Designing a nanobody against an Acholeplasma YdhG-like protein

This site poses a problem of mixed chemistry. Its helices set glutamates beside lysines and arginine, with hydrophobic side chains in between, so a binder must accommodate both kinds of charge while covering nonpolar surface. The target is a YdhG-like domain-containing protein from Acholeplasma, possibly just one domain of it.

Target sequence: MQTSQSETKLINRVSKYKEPFRSIGLKLHETIMKTRPELQPSSMYGMPAYRDPNTKKLVCFFRHDEYVTFGLLEDAVFEFDDQNQMIPTSWFIKVFNDTVKKNIVSILEKHIQK

Starting nanobody: QVQLQESGGGLVQAGGSLRLSCKASGIISRFDYMTWYRQAPGKERELVALIRSNGRLVTVDSVKGRFTISRDNVQNTVYLEMNNLKPEDTAVYYCNAWDSDRGADYWGQGTQVTVSS

Co-folded model of the target and the binder:
Amino acid sequence: MQTSQSETKLINRVSKYKEPFRSIGLKLHETIMKTRPELQPSSMYGMPAYRDPNTKKLVCFFRHDEYVTFGLLEDAVFEFDDQNQMIPTSWFIKVFNDTVKKNIVSILEKHIQK
Amino acid sequence: QVQLQESGGGLVQAGGSLRLSCKASGIISRFDYMTWYRQAPGKERELVALIRSNGRLVTVDSVKGRFTISRDNVQNTVYLEMNNLKPEDTAVYYCNAWDSDRGADYWGQGTQVTVSS
């Protein structure tokens, strides 16, 4: 399955969202693909999701309900230590501004292997 | 501050063609993506087509095969080529650009497309 075909399906799904979820979803998708261009756009139970091409596992996703939720999946990279026995893995996005973009980039760089 | 200006709308008979243009006052290659939306009376604005900075493009299913988005980075213009127009394509068409570096959406004022049966 070619990357452009699966990305087209993802964008078509997001295009049917009501605002503000459509705009947030498009910006989130663009941020994910710019930060980790090797990820393969995919779907998880109808939600936009992203597959690590090496492990073939889904590593992050987003969905919408009251907010857009961005989430990490268990096949992403997690490092626990004595000071950090609980790691946050999902976030609500109310407005996609520069601070949110930078936070998403930081999360992706930390938890999604190049 | 980037300004977007749509043009090329008008009245056309069903089956006809139009080409919309969206001219930017700035360099469009820096935008993450540019998008055409449309809004019919009494309906929510809907996405029609999108072109990403890397040149990849998406056309939504309802206009696939009839509409084509393209861009000219030298003239800083994005186009929407609309063929085999139908009365349900009647709407105000808007151009949008997303600039993630500035955290900003830019919107045009819209251009009316009216397709008569």

All structures here are computed, and every verdict on binding rests on a prediction of the interface, with nothing measured. Residues are numbered sequentially along each chain, without an antibody numbering scheme. Mutations are always in the nanobody, and each mutant is built from and compared with the best design so far.

1. Does L50D send predicted binding up, down or nowhere? Down, a long way. Leu50 in CDR2 only grazes the target's Leu26, and with aspartate there the nanobody has no reliable modelled placement. A likely reason is that a carboxylate beside nonpolar surface gives up water without gaining a partner.

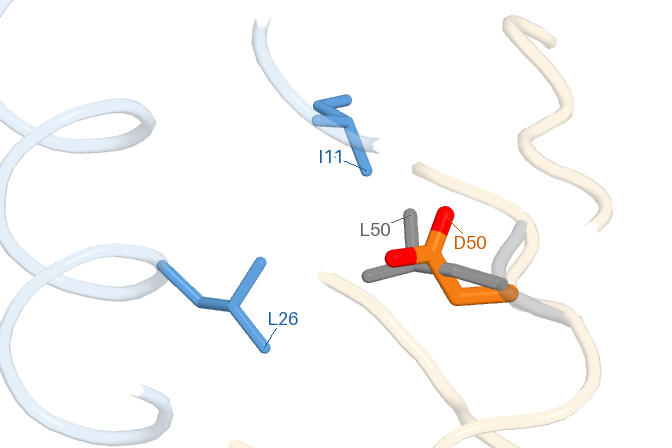
L50D is laid onto the earlier pose near target Ile11 and Leu26, with the old side chain gray, the new one orange and target residues blue. These views use one predicted model apiece and draw its polar contacts as dashes; the text goes by what most predictions agree on, which may be fewer bonds.

2. Is predicted binding worse or better with W98F? Much worse. Trp98 in CDR3 rests against the target's Lys27, whereas the phenylalanine mutant finds no convincing pose. The smaller ring may cover too little of the lysine's long side chain.

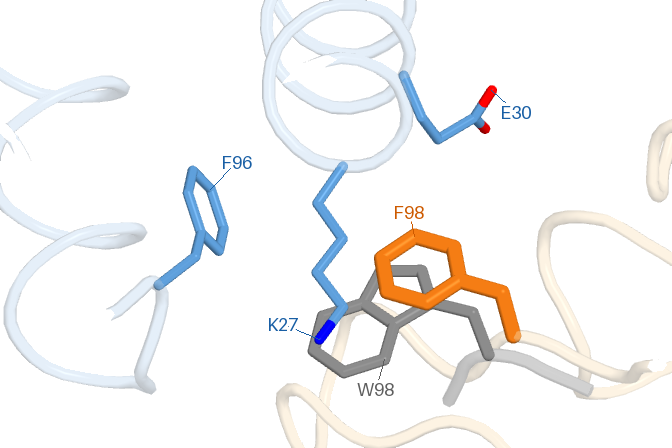
W98F is shown with target Lys27, Glu30 and Phe96.

3. Does D32N compromise predicted recognition of the target? Yes, severely. Asp32 in CDR1 forms a salt bridge with target Lys34 while lying against the like-charged Glu30. Asparagine removes both the attraction and the repulsion, and the complex becomes uncertain. The bridge may matter more, though the contacts hardly explain so large a drop.

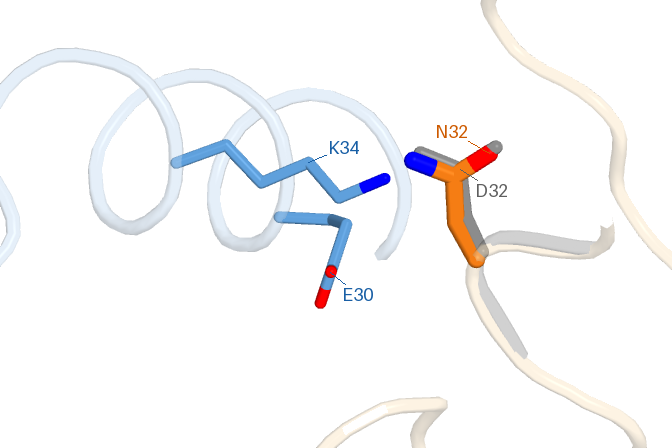
D32N is laid onto the earlier pose beside target Glu30 and Lys34.

4. Is the R52E mutant expected to retain less affinity than the best design so far? Yes, far less. Arg52 in CDR2 pairs with the target's Glu7 and Glu30, and no dependable pose survives the charge reversal. Placing a third carboxylate between these two probably causes repulsion.

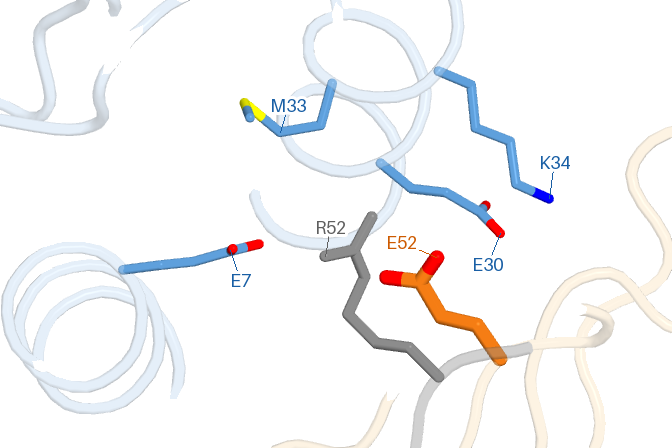
R52E is shown with target Glu7, Glu30, Met33 and Lys34.

5. Does R52Q/W98D/D105Q strengthen predicted binding? No, it gets much weaker. The mutations remove Arg52's bridges to target Glu7 and Glu30, along with both CDR3 contacts to target Lys27: the ring of Trp98 and the charge of Asp105. The mutant cannot be placed with confidence, and the blame cannot be divided.

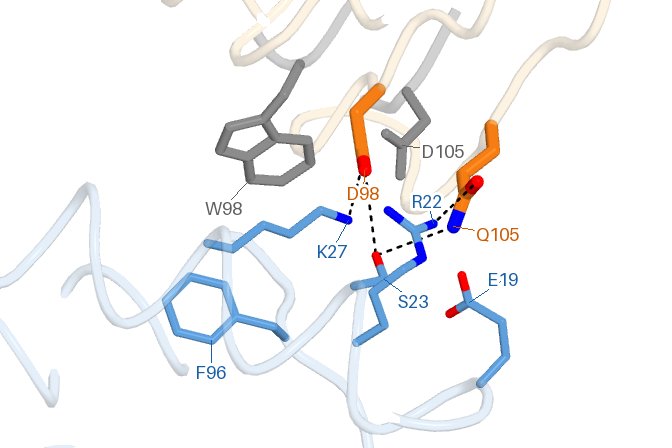
W98D and D105Q are shown with target residues including Arg22, Lys27 and Phe96.

6. Which way does Y33W/S53E move predicted binding, if at all? Down. In CDR1, Tyr33 lies on target Leu26 and Glu30, and tryptophan also reaches Lys27. In CDR2, Ser53 only brushes target Glu30, while glutamate bridges to Lys34. Nanobody Leu57 gains backbone hydrogen bonds with target Met1 and Thr3. However, the nanobody's Arg56 loses its bridge to Glu7, Val58 its packing on Thr8, and Asp32 its packing on Glu30. The larger side chains may shift the nanobody, trading old contacts for new.

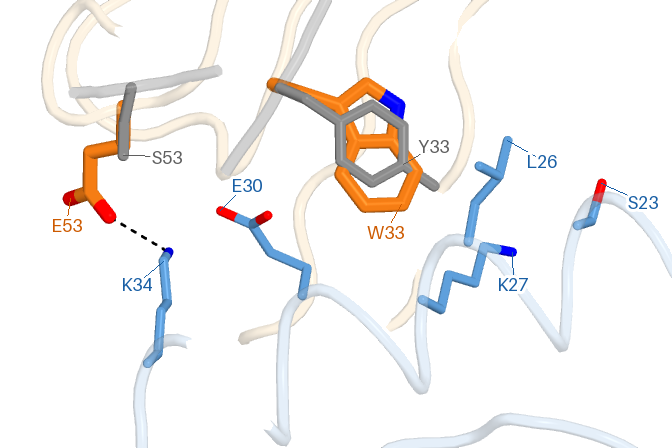
Y33W and S53E are shown with target Leu26, Lys27, Glu30 and Lys34.

7. Is binding predicted to be worse or better with L50K/D105G? Far worse, with no trustworthy pose. Lysine puts a charge where Leu50 skims target Leu26, and glycine deletes Asp105's bridge to target Lys27. Either could be responsible, although both charges have now fared badly at position 50.

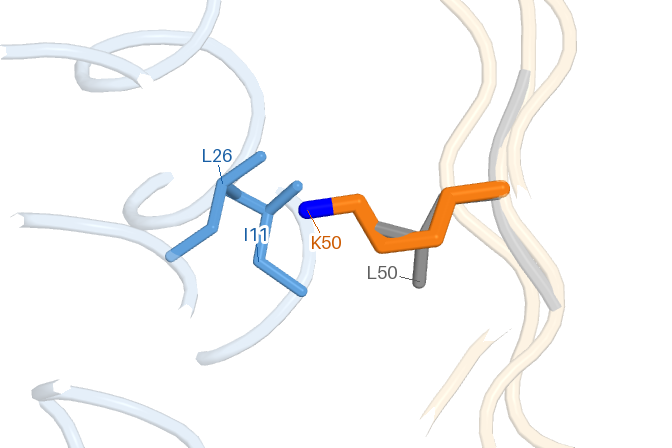
L50K is laid onto the earlier pose near target Ile11 and Leu26.

8. Does R56V/V58H impair modelled recognition? Yes, greatly. In CDR2, Arg56 pairs with target Glu7, and Val58 nestles against target Thr8 and Ile11. The mutant has no settled placement, plausibly because valine cannot form the bridge, because the larger, more polar histidine fits poorly, or both.

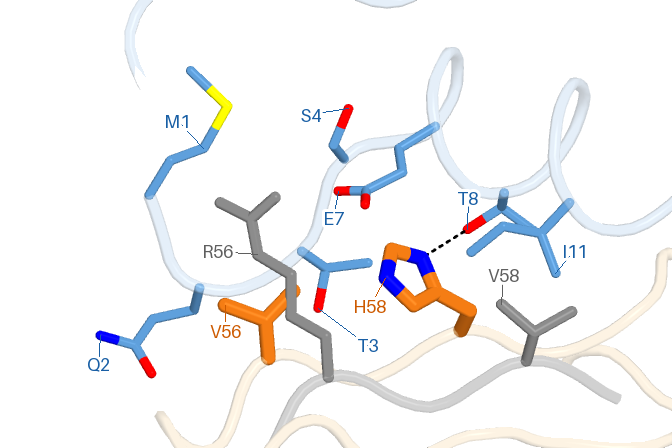
R56V and V58H are shown with target residues including Glu7, Thr8 and Ile11.

9. Does the R56P/D101S/D105N mutant keep less predicted affinity than the best design so far? Yes, much less. Three salt bridges go at once: nanobody Arg56 to target Glu7, and CDR3's Asp101 and Asp105 to target Lys101 and Lys27, respectively. No credible complex emerges. The bridges probably matter as a group, though proline may also strain CDR2.

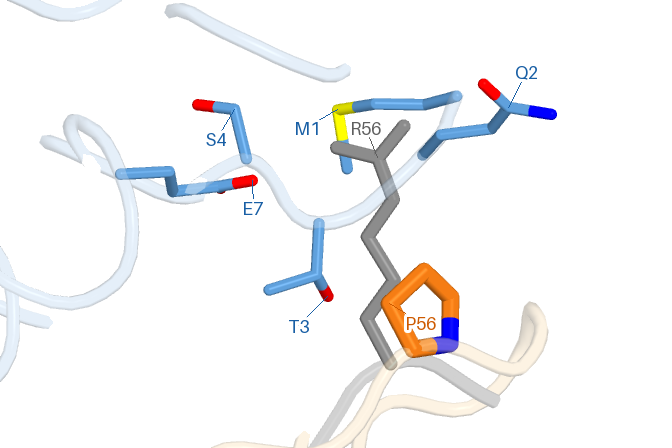
R56P is shown with the target's first four residues and Glu7.

10. Is D32N/Y33F/W98Y expected to strengthen binding? No, it weakens it. Phe33 keeps the tyrosine's contacts with target Leu26 and Glu30, and Tyr98 still lies on target Lys27. Asn32 hydrogen-bonds to target Glu30 but lacks the bridge to Lys34. Nanobody Asp101 also loses its bridge to target Lys101, which instead makes a hydrogen bond involving the backbone with nanobody Ser100. The lost charge pairs may explain the decline, but the contacts leave it unclear why this mutant fares less badly than D32N alone.

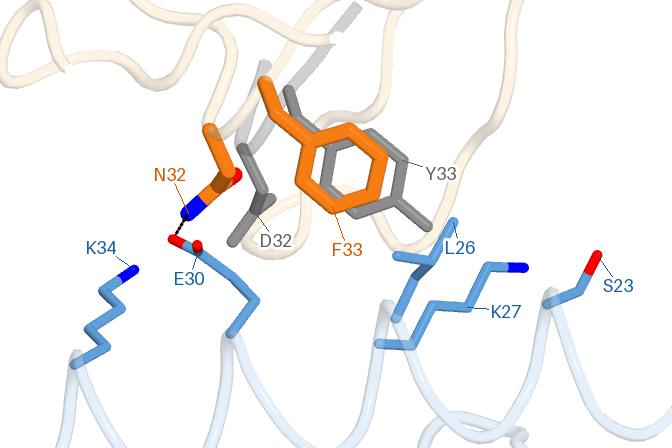
Y33F and D32N are shown with target Leu26, Lys27, Glu30 and Lys34.

11. With Y33H/R56I/T59E, is predicted binding up, down or flat? Sharply down. His33 scarcely reaches target Leu26 and Glu30, where tyrosine packs. Ile56 touches target Ser4 and Glu7 but cannot form arginine's bridge. In CDR2, Thr59's faint contact with target Asn12 gives way to a glutamate with no lasting partner, and framework Asp61 loses its backbone hydrogen bond with Asn12. Several losses probably add up.

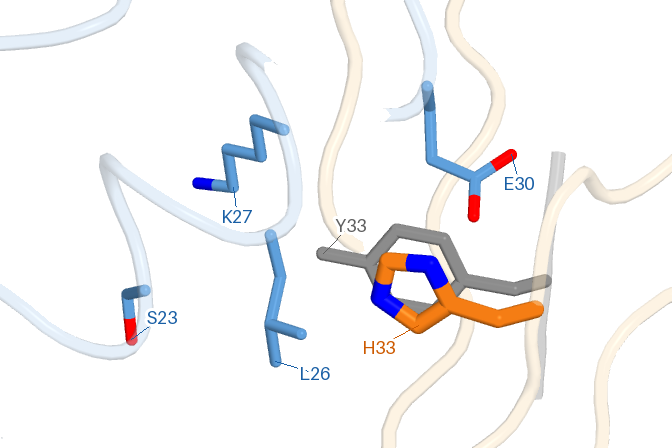
Y33H is shown with target Ser23, Leu26, Lys27 and Glu30.

12. Is modelled binding worse or better with W98K? Much worse. A positive charge replaces the ring that lies on target Lys27, and the pose becomes unreliable. Repulsion may contribute, but since neutral phenylalanine also does badly, losing the broad indole surface is the simpler inference.

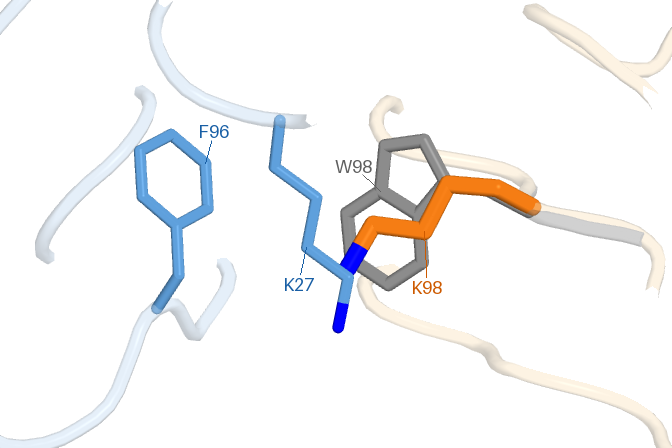
W98K is laid onto the earlier pose beside target Lys27 and Phe96.

13. Does R52I compromise predicted recognition? No, recognition improves. Isoleucine gives up arginine's bridges to target Glu7 and Glu30 and makes only glancing contact with them. Its neighbors gain: nanobody Leu50 packs against target Ile11, Ser53 hydrogen-bonds to Glu30, and Arg56 lies on Thr3. A compact nonpolar side chain seems to let CDR2 settle in, without the repulsion expected from glutamate. R52I is carried forward in the new best design so far.

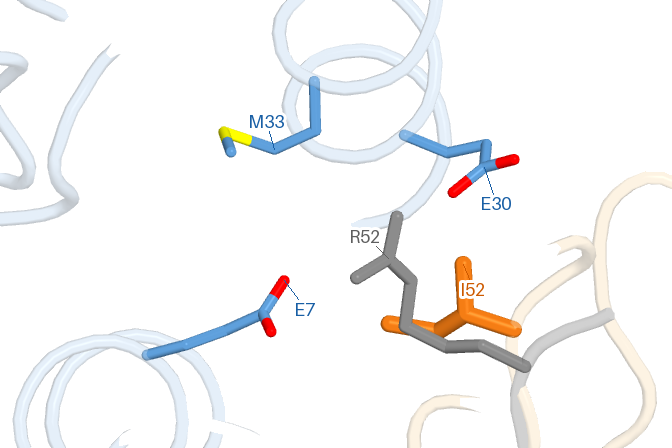
R52I is shown with target Glu7, Glu30 and Met33.

14. Does the Y33L/L57F mutant retain less computed affinity than the best design so far? No, it holds more. Tyr33 by now touches target Leu26, Lys27 and Glu30, whereas leucine contacts only Leu26, a natural hydrophobic match. In CDR2, Leu57 packs on target Met1 and hydrogen-bonds to it, backbone to backbone. Phenylalanine keeps both contacts, adding packing on Gln2 and a backbone bond with Thr3. Nanobody Trp98 gains packing on target Glu30, Val58 on Thr3 and Asp61 on Asn12, while Leu47 leaves Leu26. Neither mutation can be credited alone, and both are kept.

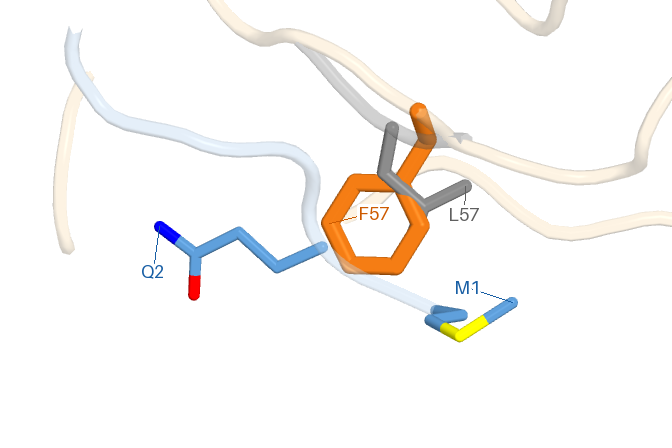
L57F is shown with target Met1 and Gln2.

15. Does I52L/S53D/F57P strengthen predicted binding? Yes, it does. Leu52 packs against target Glu7, His29 and Glu30, where isoleucine makes only light contact with the glutamates. Asp53 keeps the backbone hydrogen bond with target Glu30 but loses serine's other bond to it, bringing a like charge close and resting against Lys34. Pro57 gives up the contacts with target Met1 and Gln2 but retains a backbone bond with Thr3. Nanobody Leu47 gains packing on target Arg22 and Leu26, and Leu50 on Leu26. Closer packing plausibly outweighs the losses, and all three mutations go forward together.

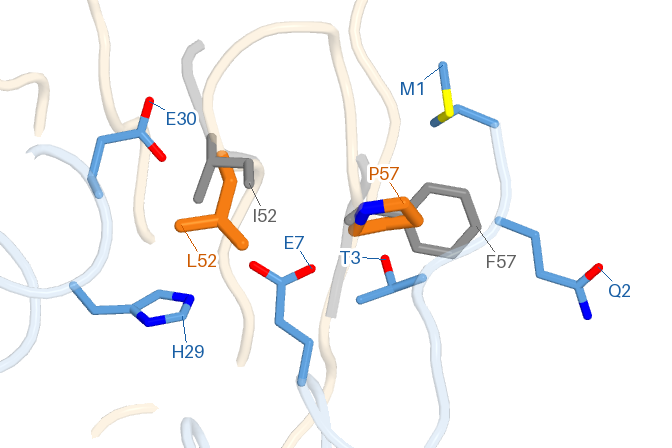
F57P and I52L are shown with target residues including Thr3, Glu7, His29 and Glu30.

16. Does L52A/R56Q take predicted binding up, down or nowhere? Steeply down. Alanine loses leucine's packing and just brushes target Glu30. Arg56 by now bridges target Glu7 and Glu30 and lies along Met1 and Thr3, whereas glutamine offers only a hydrogen bond to Ser4. Nanobody Asp53 gains a bridge to target Lys34 but loses its backbone bond with Glu30, and framework Tyr37 and Leu47 come away from target Arg22. Lost bulk and lost charge may both contribute.

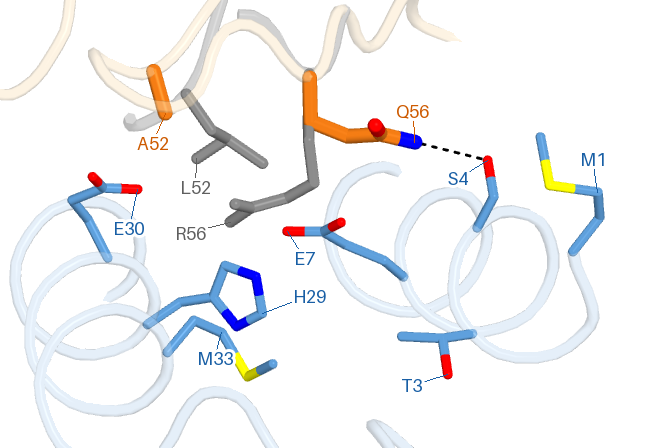
L52A and R56Q are shown with target residues including Ser4, Glu7, His29 and Glu30.

The best design overall is mutant 15, which differs from the start by Y33L/R52L/S53D/L57P. It is predicted to bind far better than the starting nanobody, with a confidently modelled interface.

Final nanobody: QVQLQESGGGLVQAGGSLRLSCKASGIISRFDLMTWYRQAPGKERELVALILDNGRPVTVDSVKGRFTISRDNVQNTVYLEMNNLKPEDTAVYYCNAWDSDRGADYWGQGTQVTVSS

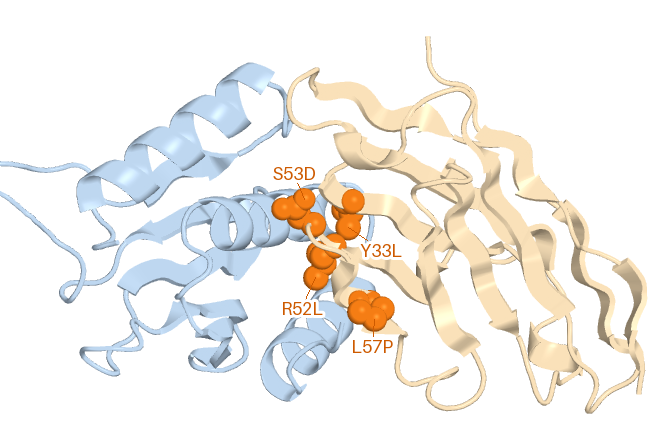
The whole final complex is shown with the target pale blue, the nanobody pale orange and the side chains that differ from the start as orange spheres.

The predictions favor a nonpolar center surrounded by charge pairs. Nanobody leucines at 33, 47 and 50 cover target Leu26, while Leu50 and Val58 meet target Ile11. Position 52 does best with a medium-sized aliphatic side chain despite the nearby glutamates, and position 98 with tryptophan against target Lys27, Glu30 and Phe96. Framework Tyr37, Arg45 and Leu47 hold target Arg22, and Thr59 and Asp61 meet target Asn12.

Around this center, the predictions favor keeping nanobody Arg56 for target Glu7 and Glu30, and aspartates at 32, 101 and 105 for target Lys34, Lys101 and Lys27, respectively. Of these, only Asp32 is tested alone, and Leu33, Asp53 and Pro57 are likewise supported only in combination. The modelled results argue against charge at 50, an acid at 52, a smaller ring or lysine at 98, and stripping away the outer charges. They also caution against judging a design by its salt bridges alone, since one improvement gives up two of them and two weaker mutants each gain one.